Biochemist: The target is an N-acetyltransferase from Vibrio: MSKTEAENRLTWGEIVNQRIDIRMSCSEDAYDIWQLMCEHADYEGHTLVVSGQLQTLQNQTYPAAIWVVEIDGSIVGYMSLIKQFSTWDMNHYLYLDCLYLRLEVRGKGLGKAMLMKASEFAQERSLSEIQWQTPTSNTNAIGFYHRLGAIDKEKQRFFWNHNEFN

The starting antibody Fv, with each chain numbered sequentially, is: VH: EVQLVESGGGLVKPGGSLRLSCAASGFSISYYDMHWVRQAPGKGLEWVSSILRVSKYVYYADSVKGRFTISRDNSGNSLFLQMNSLRVEDTAVYYCARLGGGSYLSGSPNNFVNWGQGTLVTVSS VL: QSVLTQTPSASGTPGQRVTISCSGSRSNIGHSYVYWFQQFPGAAPQLLIYRNSNRASGVPARFSGSKSDTSASLAISGLRSEDEAHYYCAAPDANILGWVFGGGTKVTVL

Folding the sequences together gives this model.
């Protein structure tokens, strides 16, 4: 933890004179994370309507690790990491459920820095693989992930409200 | 230089309406949550309403729900408060504010926490 | 009536230390960052302390903020006549989905 905390401090050449922290969230970040979640959902065409989200974030009672990007005291991004199990591999992998940066901080290498923190988090937990999804329309993000060396696989994701039709 | 300038206050009878405006300069409100905070004469600060950076998320103090409507015009860089069914207890100086939780683009937190000068609303018969 | 409870007044002579308390709950101070604002008579509030303990730009080092559990504290060491003002604590609140303020503390320099 102490080595990881020291390594969480990153300085980017394009963000001169700013203190940047990519770190695990604490309960006091809950309000900022919730606002970023609202922005992230809106960016993807959704509205968050679930009551109690802020209380859940404050109490940290969710089964995920949420990391934040802090620049000069402002929380400008978050990512959500979930330990998942692969039946075929009989082993765990890290699932990156959410990754969001405010538009004004994109294109400055912070997305790569966040993924490097996710890699460190996975390594600390003996997880050798990280998986995530992005909409097929997000060609800029897909290009970025390919340049990072990630391999994409096409699949259909199904949503079935089985109680309504069965 | 960051400025928030409120206008639209005045004297109004109970049950009446007023629309407050807040003109922002020196920054774009489109990157920030924006707030109305009021202060009755001789009293403390009371939060009235917030509109998040994503403008469809709006929140109100219980004392004003159903009577007040917050909105903003990002292209006109302005925040608004429509106040209907005004009551004597709504008498206060109304401040437009940018509080914590906004964009990072300054090297100082002072550049993302700001208050306007306030506009007085008096509700009396 | 304020959601956060502040001591209504505090006083000291120049050079003394004055401490202002702010009491809240789990839904606000317990799990949210605390902010402090200074307000001079006839003026708008100004940011003094953000995120519990960080001084805003231009705020002298004699101002310090701290937080423990559901309470926050503002201390003014080396009190000066220009510190005579009202001081307000504030924080986001998870139940109301907005901000809450203390009732204010009037600091008097004797």
């Amino acid at each position: 933890m102490s080595k990881t905390e020291a390594e969480n401090r990153l300085t980017w050449g394009e963000i001169v004179n700013q203190r940047i922290d990519i770190r695990m969230s604490c309960s006091e970040d809950a309000y900022d994370i919730w606002q970023l979640m609202c922005e992230h959902a809106d960016y993807e065409g959704h509205t968050l309507v679930v009551s109690g989200q802020l209380q859940t974030l404050q109490n940290q009672t969710y089964p995920a690790a949420i990391w934040v990007v802090e620049i000069d005291g402002s929380i400008v991004g978050y990512m959500s990491l979930i330990k998942q199990f692969s039946t075929w591999d009989m082993n765990h992998y890290l699932y990156l459920d959410c990754l969001y940066l405010r538009l004004e901080v994109r294109g400055k290498g912070l997305g790569k820095a966040m993924l490097m923190k996710a890699s460190e988090f996975a390594q600390e937990r003996s997880l050798s693989e990280i998986q995530w999804q992005t909409p097929t329309s997000n060609t800029n993000a897909i290009g970025f992930y390919h340049r990072l060396g990630a391999i994409d696989k096409e699949k259909q994701r199904f949503f079935w409200n089985h109680n309504e039709f069965n | 230089e960051v400025q928030l300038v409120e206008s639209g206050g005045g004297l109004v009878k109970p049950g009446g309406s007023l629309r407050l405006s807040c003109a922002a300069s020196g920054f774009s409100i489109s990157y920030y949550d924006m707030h109305w905070v009021r202060q009755a004469p001789g009293k403390g600060l009371e939060w009235v309403s917030s509109i998040l950076r994503v403008s469809k998320y709006v929140y109100y103090a219980d004392s004003v729900k159903g009577r007040f409507t917050i909105s903003r015009d990002n292209s006109g860089n302005s925040l608004f408060l429509q106040m209907n069914s005004l009551r004597v207890e709504d008498t206060a100086v109304y401040y437009c504010a940018r509080l914590g939780g906004g964009s990072y683009l300054s090297g100082s937190p002072n550049n993302f926490v700001n208050w306007g000068q306030g506009t007085l609303v008096t509700v009396s018969s | 009536q304020s959601v956060l409870t502040q001591t209504p007044s505090a006083s000291g002579t120049p050079g003394q230390r004055v401490t202002i308390s702010c009491s809240g709950s789990r839904s606000n101070i317990g799990h949210s960052y605390v902010y402090w604002f200074q307000q001079f008579p006839g003026a708008a509030p100004q940011l003094l302390i953000y995120r519990n303990s960080n001084r805003a730009s231009g705020v002298p080092a004699r101002f310090s903020g701290s937080k423990s559990d559901t309470s926050a504290s503002l201390a003014i060491s080396g009190l000066r006549s220009e510190d005579e003002a009202h001081y307000y604590c504030a924080a986001p609140d998870a139940n109301i989905l907005g901000w809450v303020f203390g009732g204010g503390t009037k600091v008097t320099v004797l």

Structural biologist: All the structures and binding outcomes here come from prediction, and none has been measured.

Biochemist: What does the first step, heavy L52P, do?

Structural biologist: Heavy L52, in CDR-H2, rests against target W34 and Q35. The modelled interaction gets much weaker, and no reliable binding arrangement emerges. Proline probably removes hydrophobic contact with the target helix while distorting the loop's backbone.

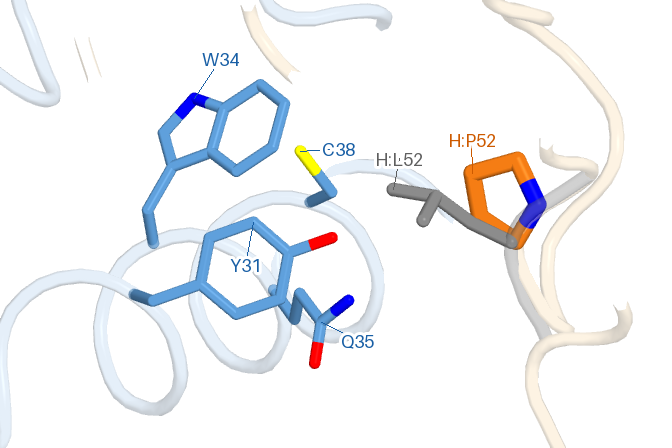
Heavy L52P overlaid on the earlier pose near target W34, Q35 and C38, with the old side chain gray, the new one orange and the target's residues blue. Dashes in these pictures mark polar contacts in a single prediction; the text goes by what most predictions agree on, which may be fewer bonds.

Biochemist: How about heavy Y59F?

Structural biologist: Heavy Y59 also lies against target W34. The substitution is predicted to be advantageous, so this variant becomes the template. Phenylalanine keeps the same contact, which leaves the gain unexplained, though a ring without a hydroxyl may suit this nonpolar spot better.

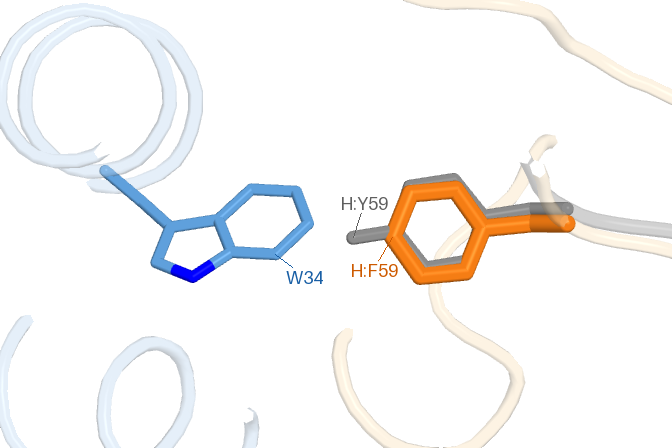
Heavy Y59F beside target W34.

Biochemist: And light R26H + S32K?

Structural biologist: In CDR-L1, R26 grazes target Q58 and N59, while S32 hydrogen-bonds to target Q58. The pair is predicted to be severely damaging, leaving no trustworthy pose. Lysine may be too long to replace the serine, but either substitution could be responsible.

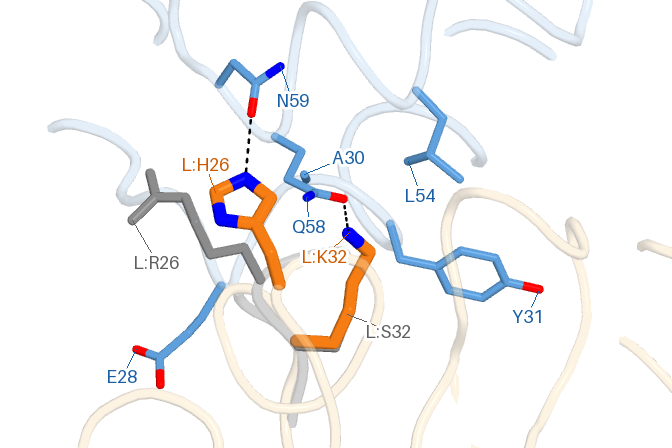
Light R26H + S32K with nearby target residues including Y31, Q58 and N59.

Biochemist: What about light S32R alone?

Structural biologist: This again replaces the serine bonded to target Q58, and the modelled interaction gets far weaker. Arginine lies against target Y31 instead, and the backbone bond from light S27 to target Q58 goes too. Heavy L52 and Y104 also lose contact with target Q35 and V76, respectively. A long, positive side chain here seems to unsettle the wider interface.

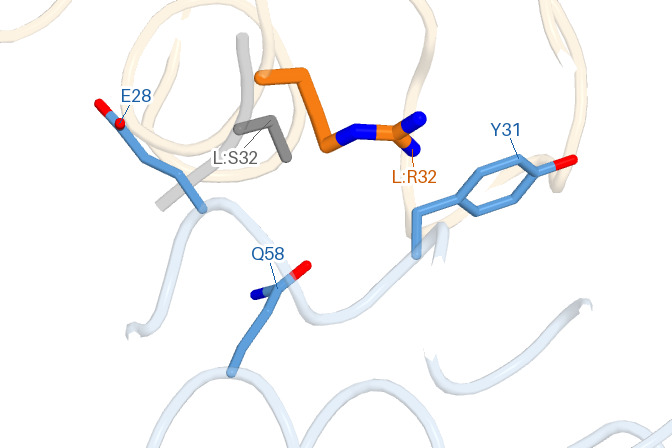
Light S32R among target E28, Y31 and Q58.

Biochemist: What happens with heavy Y57D + light R51G + light D93R?

Structural biologist: Heavy Y57 sits against target C38 and T47 and hydrogen-bonds to the L48 backbone. In this template, light R51 forms a salt bridge with target D32 and bonds to the G73 backbone. Light D93 only brushes target L54. The combination is predicted to be very damaging, with no dependable pose. Losing an aromatic anchor and a salt bridge together is a plausible cause, though I can't divide the blame.

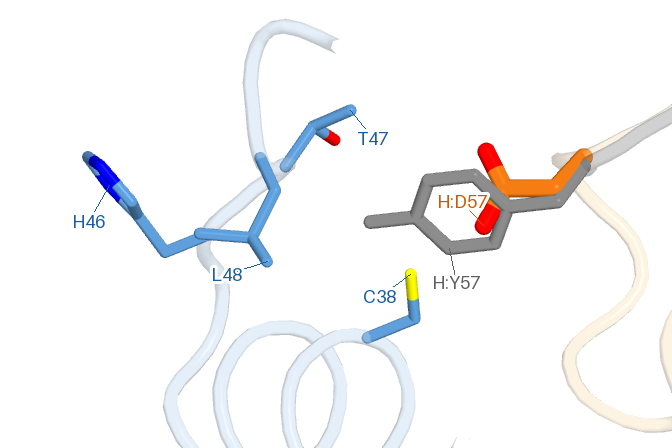
Heavy Y57D overlaid on the earlier pose beside target C38, H46, T47 and L48.

Biochemist: How does heavy G101S + heavy P109H + light G30A fare?

Structural biologist: Heavy G101, in CDR-H3, skims target D32 and Q35, and the other two have no steady contact. The modelled interaction gets stronger, and all three join the template. Heavy S101 hydrogen-bonds to target D32 and Q35, light A30 grazes target S27, and heavy H109 makes no lasting contact. Heavy Y104 slips off target V76. The serine's bonds may explain the gain, but its effect isn't isolated.

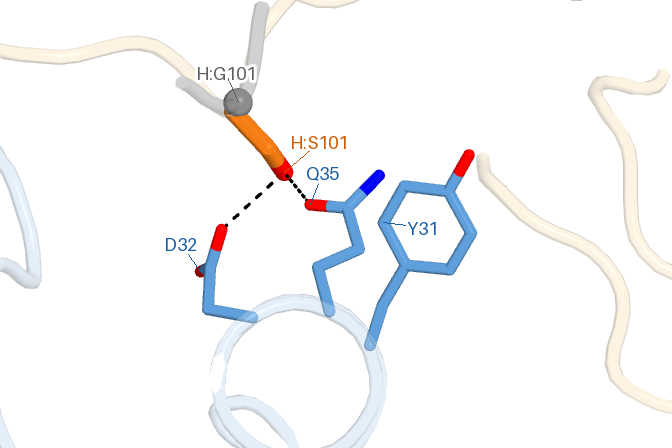
Heavy G101S near target Y31, D32 and Q35.

Biochemist: What does light Y33T do?

Structural biologist: Light Y33 leans on target E28 and hydrogen-bonds to D29. The modelled interaction weakens. Threonine still meets target E28 but loses the D29 bond, and light S32 lets go of target Q58. Tyrosine's reach probably lets it engage both acids and steady the loop.

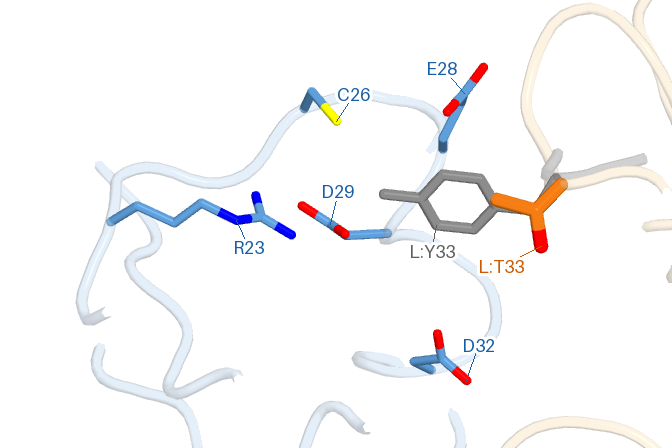
Light Y33T with surrounding target residues including E28 and D29.

Biochemist: And heavy Y31H + light A94T + light W99F?

Structural biologist: Heavy Y31 contacts target E104. Light A94 nestles against target L54, Q55 and Q58, with its backbone bonded to Q55, and light W99 brushes target Y31. The set is predicted to be damaging. Heavy H31 adds a hydrogen bond to target E104, light T94 makes one to target Q58, and heavy R53 gains a salt bridge with target E39. However, light T94 loses target Q55, light F99 has no steady contact, and light L97 leaves target W34. The disturbed fit of CDR-L3 may outweigh the new polar bonds.

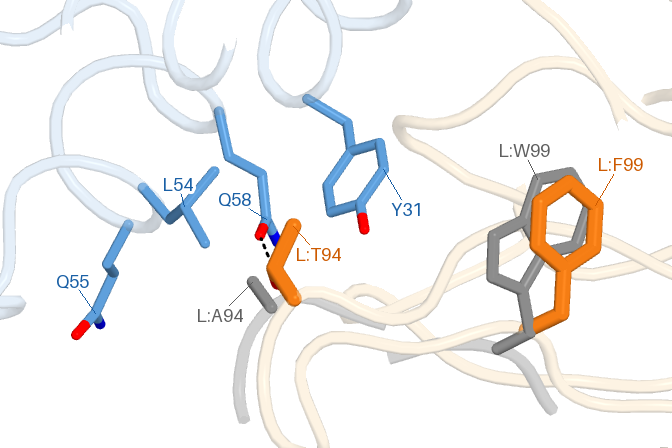
Light A94T + W99F near target Y31, L54, Q55 and Q58.

Biochemist: What comes of heavy Y57V + F112N?

Structural biologist: Heavy Y57 holds target C38, T47 and the L48 backbone, while heavy F112 lightly touches target D72 and S74. The modelled interaction gets weaker. Valine has no steady contact and asparagine merely grazes target S74, although heavy R53 gains packing and a salt bridge with target E39. Valine is probably too short to do the tyrosine's job, but the second substitution may contribute.

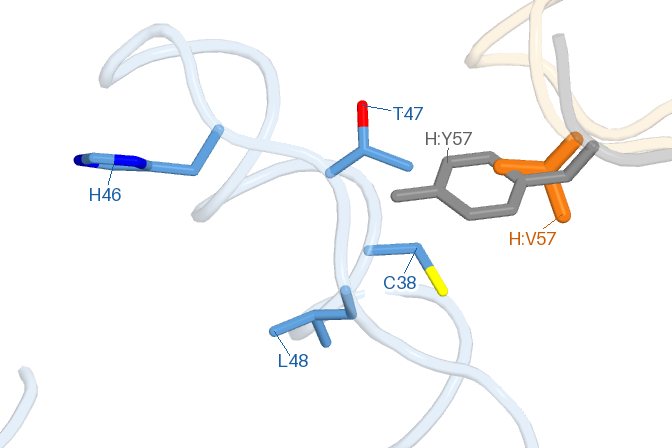
Heavy Y57V facing target C38, H46, T47 and L48.

Biochemist: What about heavy D33A + light I96T?

Structural biologist: Heavy D33 hydrogen-bonds to target Q35, and light I96 has no regular partner. This step is predicted to be advantageous, and both substitutions enter the template. Alanine only brushes target Q35 and threonine stays out of steady contact, but heavy L52, R53 and Y57 gain packing with target C38, E39 and L48, respectively. Removing an acid near this acidic helix may let CDR-H2 settle closer, though neither substitution is seen alone.

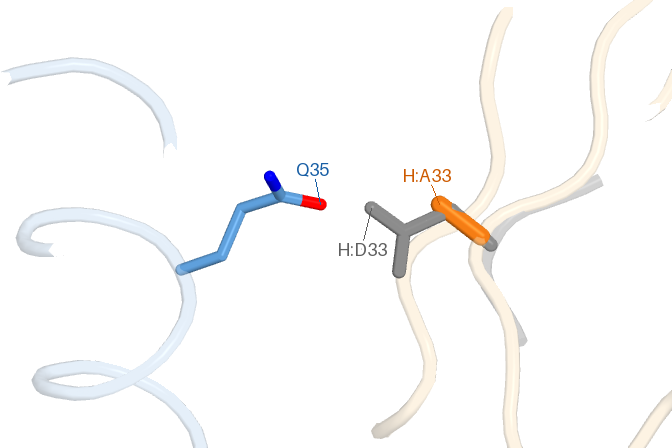
Heavy D33A beside target Q35.

Biochemist: How does light R51I turn out?

Structural biologist: Light R51, in CDR-L2, now forms a salt bridge with target E70, lies against G73 and bonds to its backbone, despite the like charge of target R23 nearby. With isoleucine, the modelled interaction is weaker. It just grazes target G73, and heavy Y57 loses its packing on target L48. Arginine's polar contacts seem worth more than relief from the repulsion.

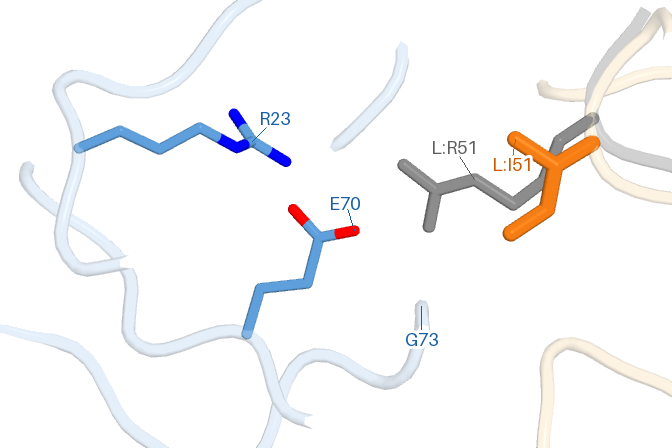
Light R51I near target R23, E70 and G73.

Biochemist: And heavy Y31P + light R51S + light P92I?

Structural biologist: Heavy Y31 rests on target E104, light R51 holds target E70 and G73, and light P92 sits against target Y31. Together they are predicted to be highly damaging. Isoleucine keeps its contact, but proline scarcely reaches target E104 and serine has no stable partner. Heavy Y57 loses packing on target L48, and light S27 and L97 release target Q58 and W34, respectively. Losing the arginine probably hurts again, and moving prolines in and out may reshape two loops.

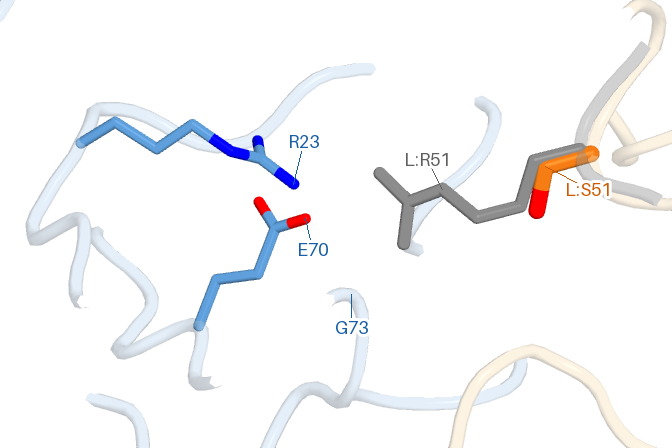
Light R51S with target R23, E70 and G73.

Biochemist: What does heavy L52G + V54T + F59Y do?

Structural biologist: Heavy L52 covers target W34, Q35 and C38, heavy V54 meets target E39 and D42, and heavy F59 lies on target W34. The modelled interaction gets much weaker, and no convincing pose is found. As with proline, losing the leucine probably strips away central packing. The step also reverses the favorable Y59F and makes position 54 more polar, so the causes are mixed.

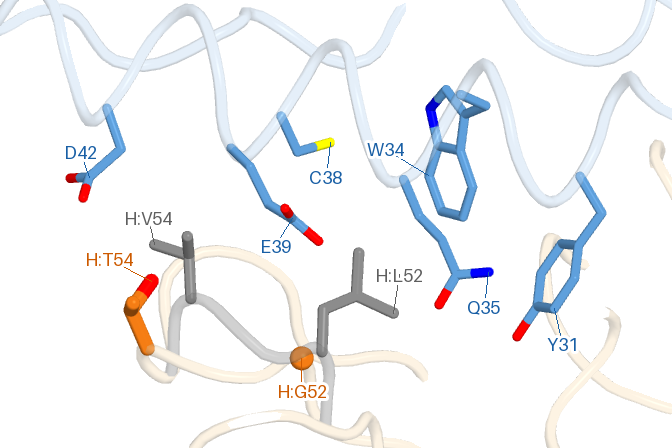
Heavy L52G + V54T overlaid on the earlier pose near target W34, Q35, C38, E39 and D42.

Biochemist: How about heavy Y57M + heavy L105G + light R26K?

Structural biologist: Heavy Y57 now spans target C38, T47, L48 and V50, still bonded to the L48 backbone. Heavy L105 contacts target E104, and light R26 skims target Q58 and N59. The prediction is that this step is damaging. Methionine keeps only target C38, glycine has no steady contact, and lysine just brushes target Q58. Methionine offers neither ring nor hydroxyl, a likely cost, though the lost leucine may matter too.

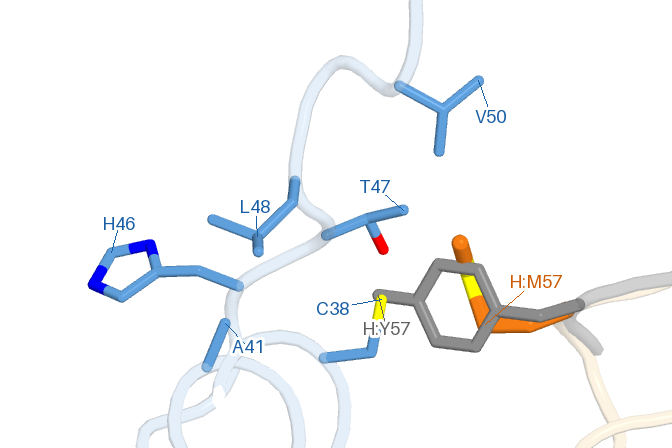
Heavy Y57M among target residues including C38, T47, L48 and V50.

Biochemist: Which design comes out best overall?

Structural biologist: It is the template carrying heavy D33A + Y59F + G101S + P109H and light G30A + I96T. Its modelled interaction is much stronger than the starting design's, and its pose is confidently predicted. Here heavy S101 bonds to the target G73 backbone instead, so its earlier partners should be read cautiously.

The sequence is: VH: EVQLVESGGGLVKPGGSLRLSCAASGFSISYYAMHWVRQAPGKGLEWVSSILRVSKYVFYADSVKGRFTISRDNSGNSLFLQMNSLRVEDTAVYYCARLGSGSYLSGSHNNFVNWGQGTLVTVSS VL: QSVLTQTPSASGTPGQRVTISCSGSRSNIAHSYVYWFQQFPGAAPQLLIYRNSNRASGVPARFSGSKSDTSASLAISGLRSEDEAHYYCAAPDANTLGWVFGGGTKVTVL

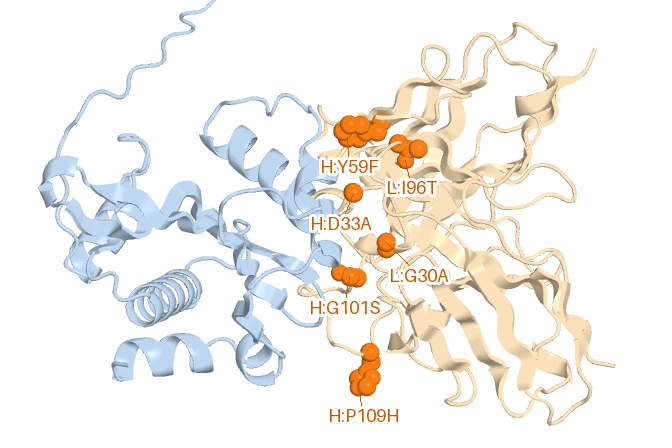
The whole final complex, with the target pale blue, the binder pale orange and the side chains that differ from the start as orange spheres.

Biochemist: So what does this target want from a binder?

Structural biologist: The predictions favor hydrophobic packing around target W34 and C38, with leucine at heavy 52 and phenylalanine at heavy 59. Tyrosine at heavy 57 appears to suit the neighboring loop, although it is only ever replaced alongside other residues.

Around that patch, they favor arginine at light 51 for target E70 and G73, tyrosine at light 33 for target E28 and D29, and a small serine at light 32 for target Q58. Heavy R53, heavy K56 and light K67 pair with target E104, D42 and E28, respectively, and heavy Y104 packs around target I71 and V76, but those positions are never varied. Alanine at heavy 33 and serine at heavy 101 are favored as parts of combinations.

The predictions argue against proline or glycine at heavy 52, long basic side chains at light 32, and shortening the side chains at light 33, light 51 or heavy 57, even where another residue gains a polar contact in return.